Biochemist: How does a small helical protein grip a surface where greasy side chains lie among polar and charged ones, without stranding its own polar groups away from water? Our target is a Methanobrevibacter transposase, possibly just one domain, and the binder has 71 residues.

Target: MVLKDDPIDQQLLVPIDLKNLIPDNHPCYLIQNIVERIDFTDIDDKYRFTAGAHAYSRKMLLRLVLMSSFDGGLSGREVERRSRTDIAYMYLAGMQNPDFRTINRFKVEESELIDETFKKNLFWLLKSRV

Starting binder: SKAEEEFRKDAEEAIEKIKKTKDPKERGKIAKEVYNKYKDKIDFDELSDEMMKLMFELFVLLFVKKAKKKQ

The two are predicted to dock like this:
Amino acid sequence: MVLKDDPIDQQLLVPIDLKNLIPDNHPCYLIQNIVERIDFTDIDDKYRFTAGAHAYSRKMLLRLVLMSSFDGGLSGREVERRSRTDIAYMYLAGMQNPDFRTINRFKVEESELIDETFKKNLFWLLKSRV
Amino acid sequence: SKAEEEFRKDAEEAIEKIKKTKDPKERGKIAKEVYNKYKDKIDFDELSDEMMKLMFELFVLLFVKKAKKKQ
């Protein structure tokens, strides 16, 4: 009987596409598609000018918080932890690592930002269906 | 397809249930139950435009802080 090699320290020389590591039909893909249809350009520009040079994209933070809500409403610290260890959260974060304070602040702003954004997009959606 | 039509009906029912539910954890659970029921029956990458708009409404409602009250 021959034991398999233990390649934990082996350096990989191929590009890593996170989608190859995420289960097919994972809800993170649906979240990405949904959020991508929302026009955040004006909001991102406004927030960038007021929040400083290193502010994270509102789209990215929304993707993380939506995934967190789908997973049962995770704490900001758990979302931060998953952005470093869970390939679906890493994908939705674009490999960025917002800390829990940034995530929690976005959650507080979320009801105002989400209300404004969702009312605009929900109204468009309802008009499209009629 | 038949599976997509059943998915649409279940998603519409989930949306109405979520509108009546204030607890974010329960809202997420409702959405997750529909996803789990159809994840092996529906290709979520090939949803029709109509279904994508319905999914947009569902996920938007996950973050409504409180259900809209009419009274």

Structural biologist: The binder begins with its second and third helices against a mostly helical site. All structures and outcomes here come from prediction, so real binding may differ. Each trial is compared with the baseline, the best design so far.

Biochemist: Substitutions are always in the binder. What does A31G do?

Structural biologist: It is predicted to be very harmful. The methyl group of A31 rests on target F70, and with glycine there is no reliable pose. Losing that contact and loosening the second helix could both contribute.

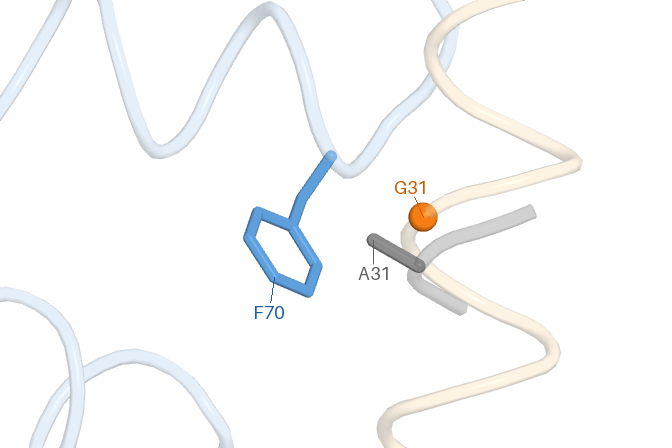
A31G near target F70, with the old side chain gray, the new one orange and target residues blue. In every panel, a dashed line is a polar contact in that particular model; the text follows the consensus of the predictions, so the two can differ.

Biochemist: And M52I/F63A?

Structural biologist: The pair is predicted to be harmless, but no improvement, so the baseline stands. M52 spans target L30, N33, I34 and R37, whereas isoleucine reaches only R37. F63 lies against target V65, L66 and I114, while alanine only grazes that area. New contacts, from binder F59 to target L66 and binder V64 to target I114, may compensate.

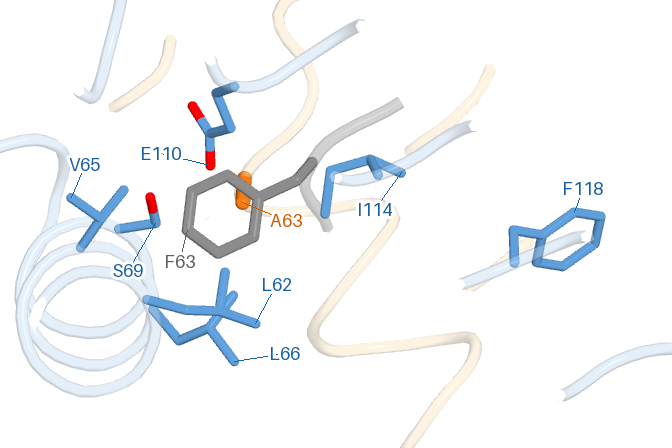
F63A near target V65, L66, S69 and I114.

Biochemist: What about K32N?

Structural biologist: Predicted affinity decreases. Asparagine keeps contact with target F70 and hydrogen-bonds to its backbone, but gives up lysine's salt bridge to target D71. The pose shifts, and binder I42 and F44 let go of target N25. A short side chain may suit this spot poorly.

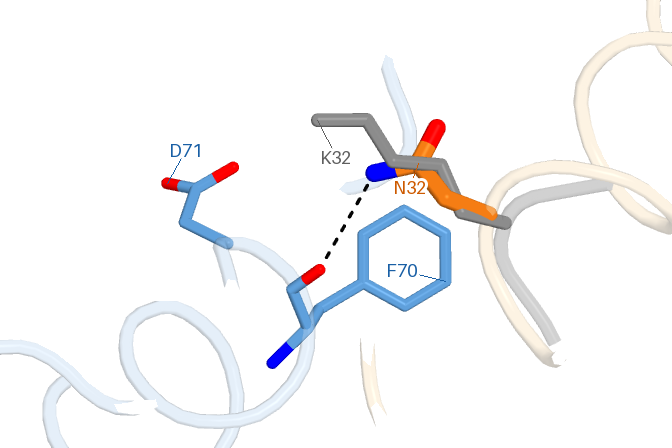
K32N beside target F70 and D71.

Biochemist: How does F56E fare?

Structural biologist: It ranks far worse, with no trustworthy pose. F56 sits on the third helix against target I34, I38 and N121. A carboxylate beside those isoleucines would presumably shed water with little in return.

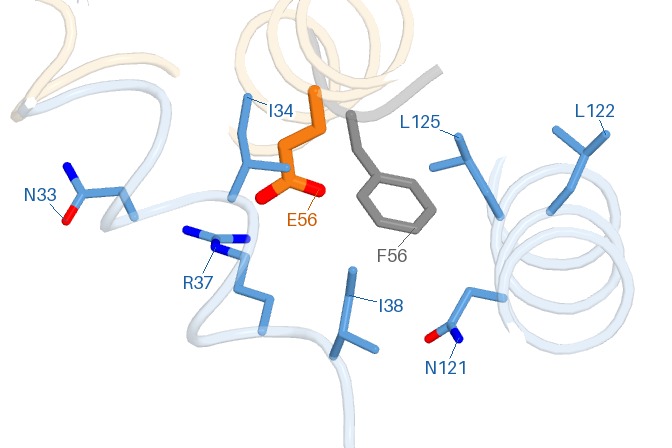
F56E laid onto the earlier design's pose, near target I34, I38 and N121.

Biochemist: And Y35F/K65E?

Structural biologist: The ranking is essentially unchanged, and neither is kept. Without its hydroxyl, binder residue 35 loses a hydrogen bond to the backbone of target N25, but the ring stays on target P27 and F70 and adds L30. That bond therefore seems dispensable. Binder residue 65 makes no lasting contact with either charge.

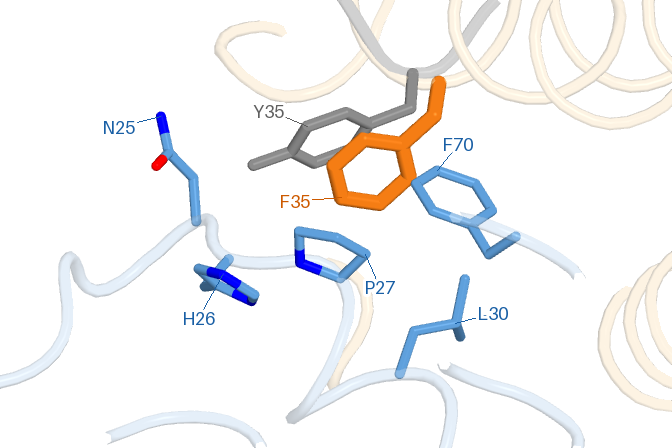
Y35F near target N25, P27, L30 and F70.

Biochemist: What happens with F56W/E57R?

Structural biologist: The variant is predicted to bind worse, and its pose is uncertain. Tryptophan may be too bulky for phenylalanine's place by target I34 and I38. However, the charge reversal at binder E57, which had no stable contact, could also be responsible.

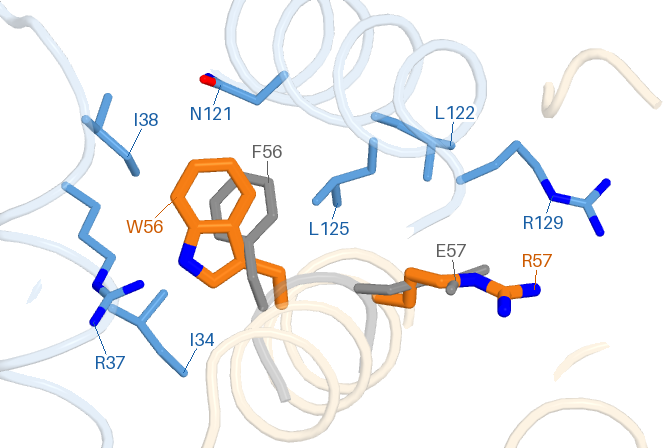
F56W/E57R near target I34, R37, I38 and N121.

Biochemist: And G28A?

Structural biologist: It is predicted to be helpful and becomes the baseline. Glycine only brushes target S69 and F70, while alanine settles against F70. The methyl probably fills a small gap and steadies the second helix. Nearby, binder D40 gains a hydrogen bond to target N25, as those from the backbone of binder K39, I42 and F44 disappear.

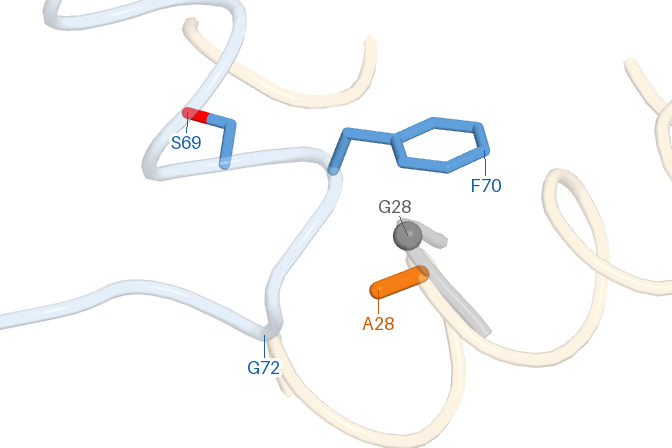
G28A beside target S69, F70 and G72.

Biochemist: What of K32R/F63A?

Structural biologist: Predicted affinity increases, and both are carried forward. In this baseline K32 simply leans on target F70; arginine also hydrogen-bonds to its backbone. Asparagine made such a bond too, so length may matter as well. F63A gives up packing against target V65, L66, K107, S111 and I114. That ring seems expendable, but neither substitution can be credited alone.

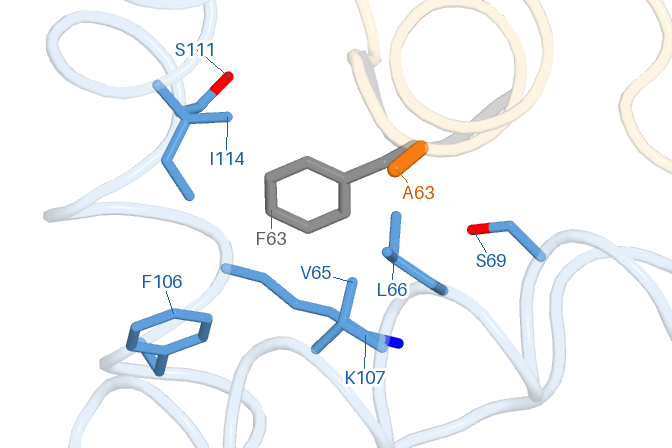
F63A near target V65, L66, K107 and I114.

Biochemist: How about F56M/E57A?

Structural biologist: The calculation favors the pair, making it the baseline. Binder residue 56 trades target I38 and F118 for R37 and N121, while staying on I34. A57 meets target F118 and N121, where glutamate had no consistent partner, and binder E50 and K53 pick up target W124. A flexible nonpolar chain and an uncharged neighbor may seat the helix better, though their shares cannot be separated.

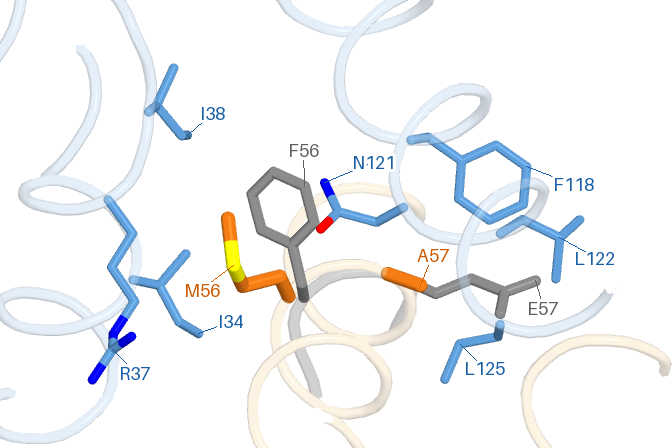
F56M/E57A near target I34, R37, F118 and N121.

Biochemist: And K68L?

Structural biologist: It is predicted to be neutral and is not adopted. Neither side chain at this loop position holds on to the target, so the added hydrophobicity apparently has nothing to cover.

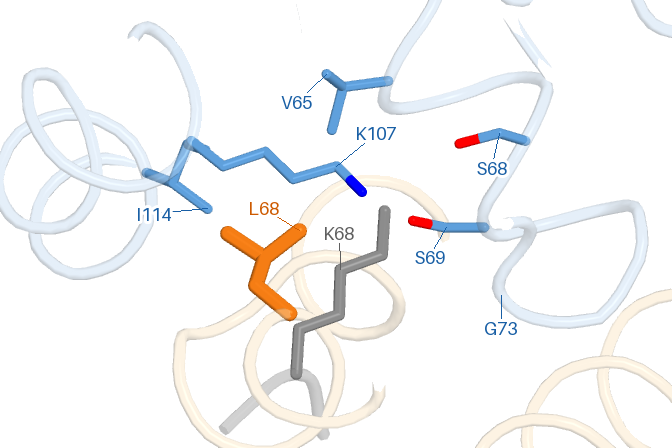
K68L with target V65, S69 and K107.

Biochemist: What does R32K/L61N do?

Structural biologist: It ranks worse. Lysine stays on target F70 but lacks arginine's bond to the backbone, and asparagine abandons the contact L61 makes with target F118. Binder I15 also leaves F118. Either substitution could account for the decline.

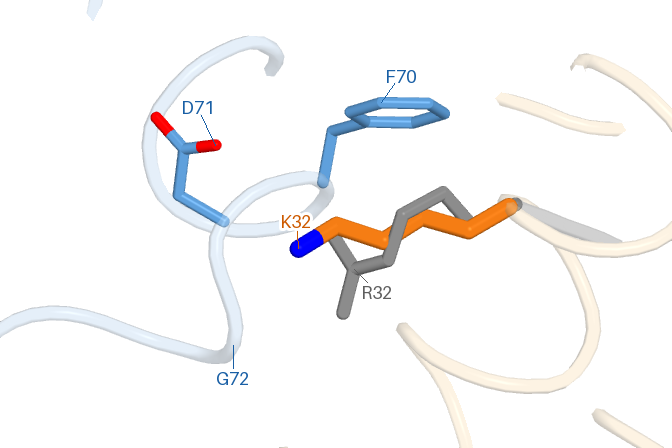
R32K beside target F70, D71 and G72.

Biochemist: And L54F/L62M?

Structural biologist: The calculation disfavors them. Binder residue 54 still touches target L125, and binder residue 62 still touches target S69 and F70, so the direct contacts offer no explanation. Losses elsewhere, including binder I15 on target F118 and binder E50 on target W124, suggest that the new shapes disturb the fit.

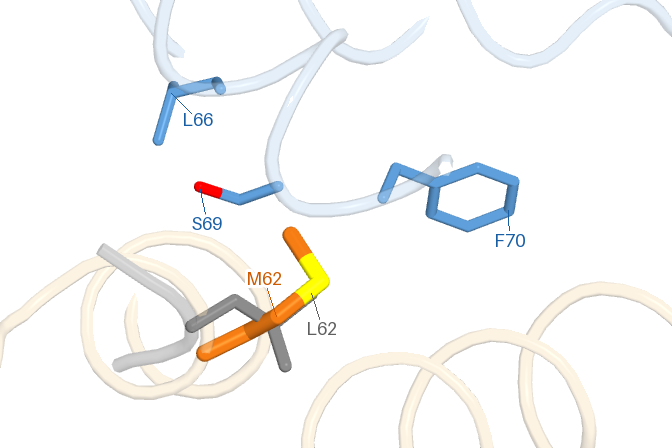
L62M near target L66, S69 and F70.

Biochemist: What about V60F?

Structural biologist: It is predicted to bind better and becomes the baseline. Valine touches target I114, T117 and F118. Phenylalanine keeps these and extends to target I34, I38, L62 and L66. The ring appears to fill a hydrophobic pocket between target helices that valine only enters.

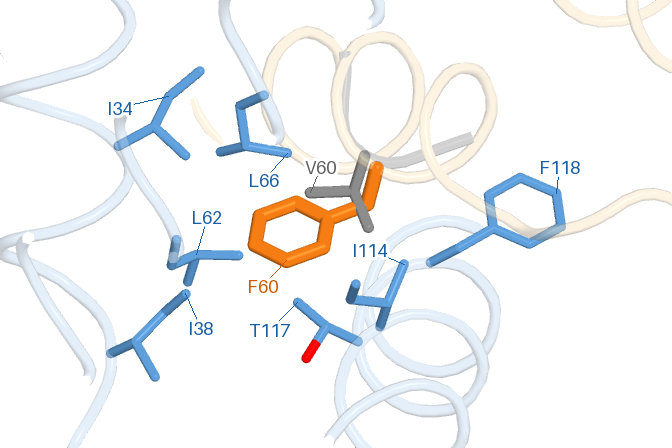
V60F among target I34, I38, L62, L66, I114, T117 and F118.

Biochemist: And Y35W?

Structural biologist: Predicted affinity stays about level, so tyrosine remains. Tryptophan covers the same target P27, L30 and F70 without the hydrogen bond to N25. As with phenylalanine, aromatic packing seems sufficient.

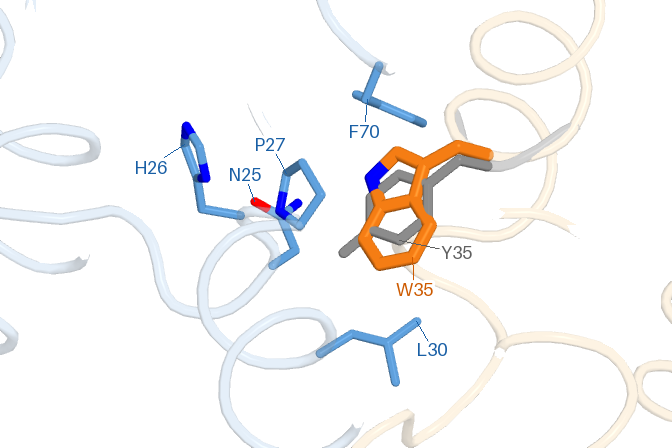
Y35W near target N25, P27, L30 and F70.

Biochemist: How does K65Y fare?

Structural biologist: It is predicted to be harmless, without earning a place in the baseline. Lysine merely skims target K107 and V108, and tyrosine finds no regular partner. This loop position seems to contribute little.

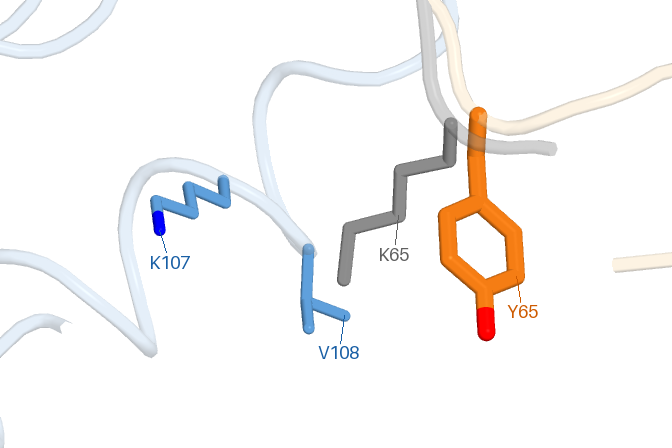
K65Y near target K107 and V108.

Biochemist: And F60Y?

Structural biologist: It is predicted to be harmful. Tyrosine hydrogen-bonds to target D115 and stays on F118, but loses the rest of the pocket, including target I34, I38, L62 and L66. The hydroxyl probably draws the ring toward a polar partner, and the new bond does not repay the lost burial.

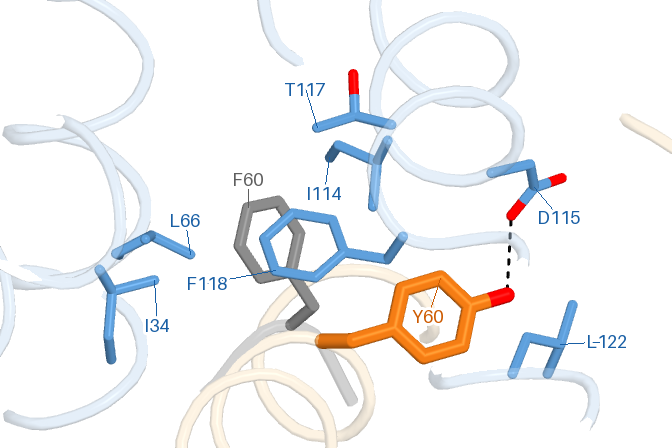
F60Y near target I34, L66, D115 and F118.

Biochemist: What about K53Y/M56F?

Structural biologist: Predicted affinity decreases. Tyrosine lies on target W124 and L125, just as lysine does. F56 adds target I38 and T117 to methionine's contacts, but binder F60 loses target I34, and binder K19 loses target F118. The rings at binder positions 56 and 60 may compete for space, although K53Y could contribute.

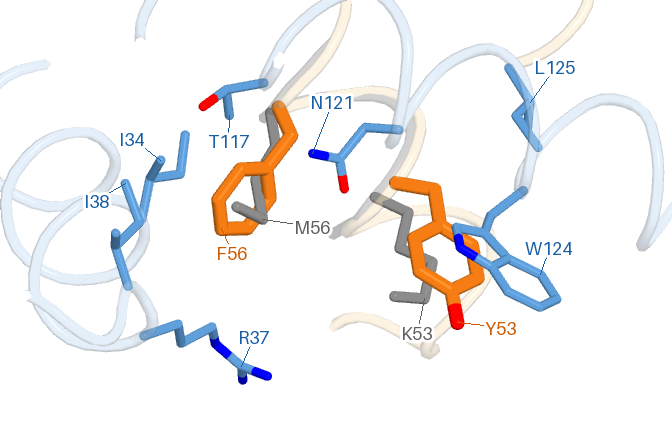
K53Y/M56F near target I34, I38, T117, W124 and L125.

Biochemist: Which design comes out best overall?

Structural biologist: The one carrying G28A/K32R/F56M/E57A/V60F/F63A. It ranks far better than the start, and its interface is predicted with confidence.

Final binder: SKAEEEFRKDAEEAIEKIKKTKDPKERAKIAREVYNKYKDKIDFDELSDEMMKLMMALFFLLAVKKAKKKQ

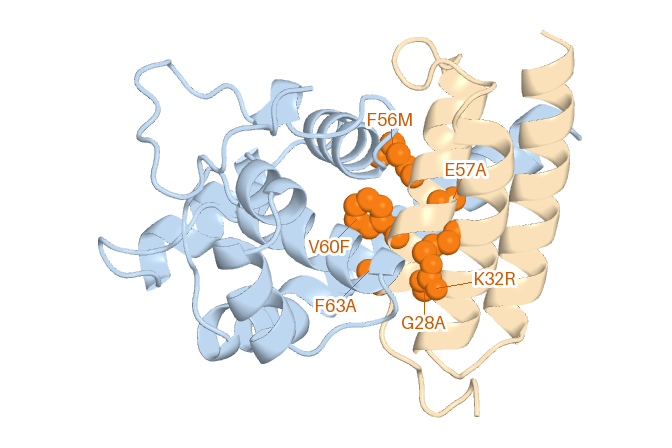
The final complex, with the target pale blue, the binder pale orange and side chains that differ from the start as orange spheres.

Biochemist: So what does this target want from a binder?

Structural biologist: The predictions favor nonpolar coverage of target F70 and of the pocket between I34 and F118. Around F70, they favor alanine over glycine at binder positions 28 and 31, and an aromatic ring at 35. Arginine at 32 is the apparent preference, though it was never changed alone.

On the binder's third helix, they favor phenylalanine at 60 to fill the pocket, with F59 beside it covering target L30, I31, I34 and F70. Methionine at 56 and alanine at 57 are favored as a pair, leucines remain at 54, 61 and 62, and alanine suffices at 63. At the rim, the model pairs binder D49 with target R37, and binder E12 and E50 with target R129, although no trial tests these salt bridges.

The calculation disfavors glycine at binder position 31, asparagine at 32, glutamate at 56, a hydroxyl on the ring at 60, and possibly a bulky ring at 56 beside F60. The changes tried at binder loop positions 65 and 68 bring no predicted gain.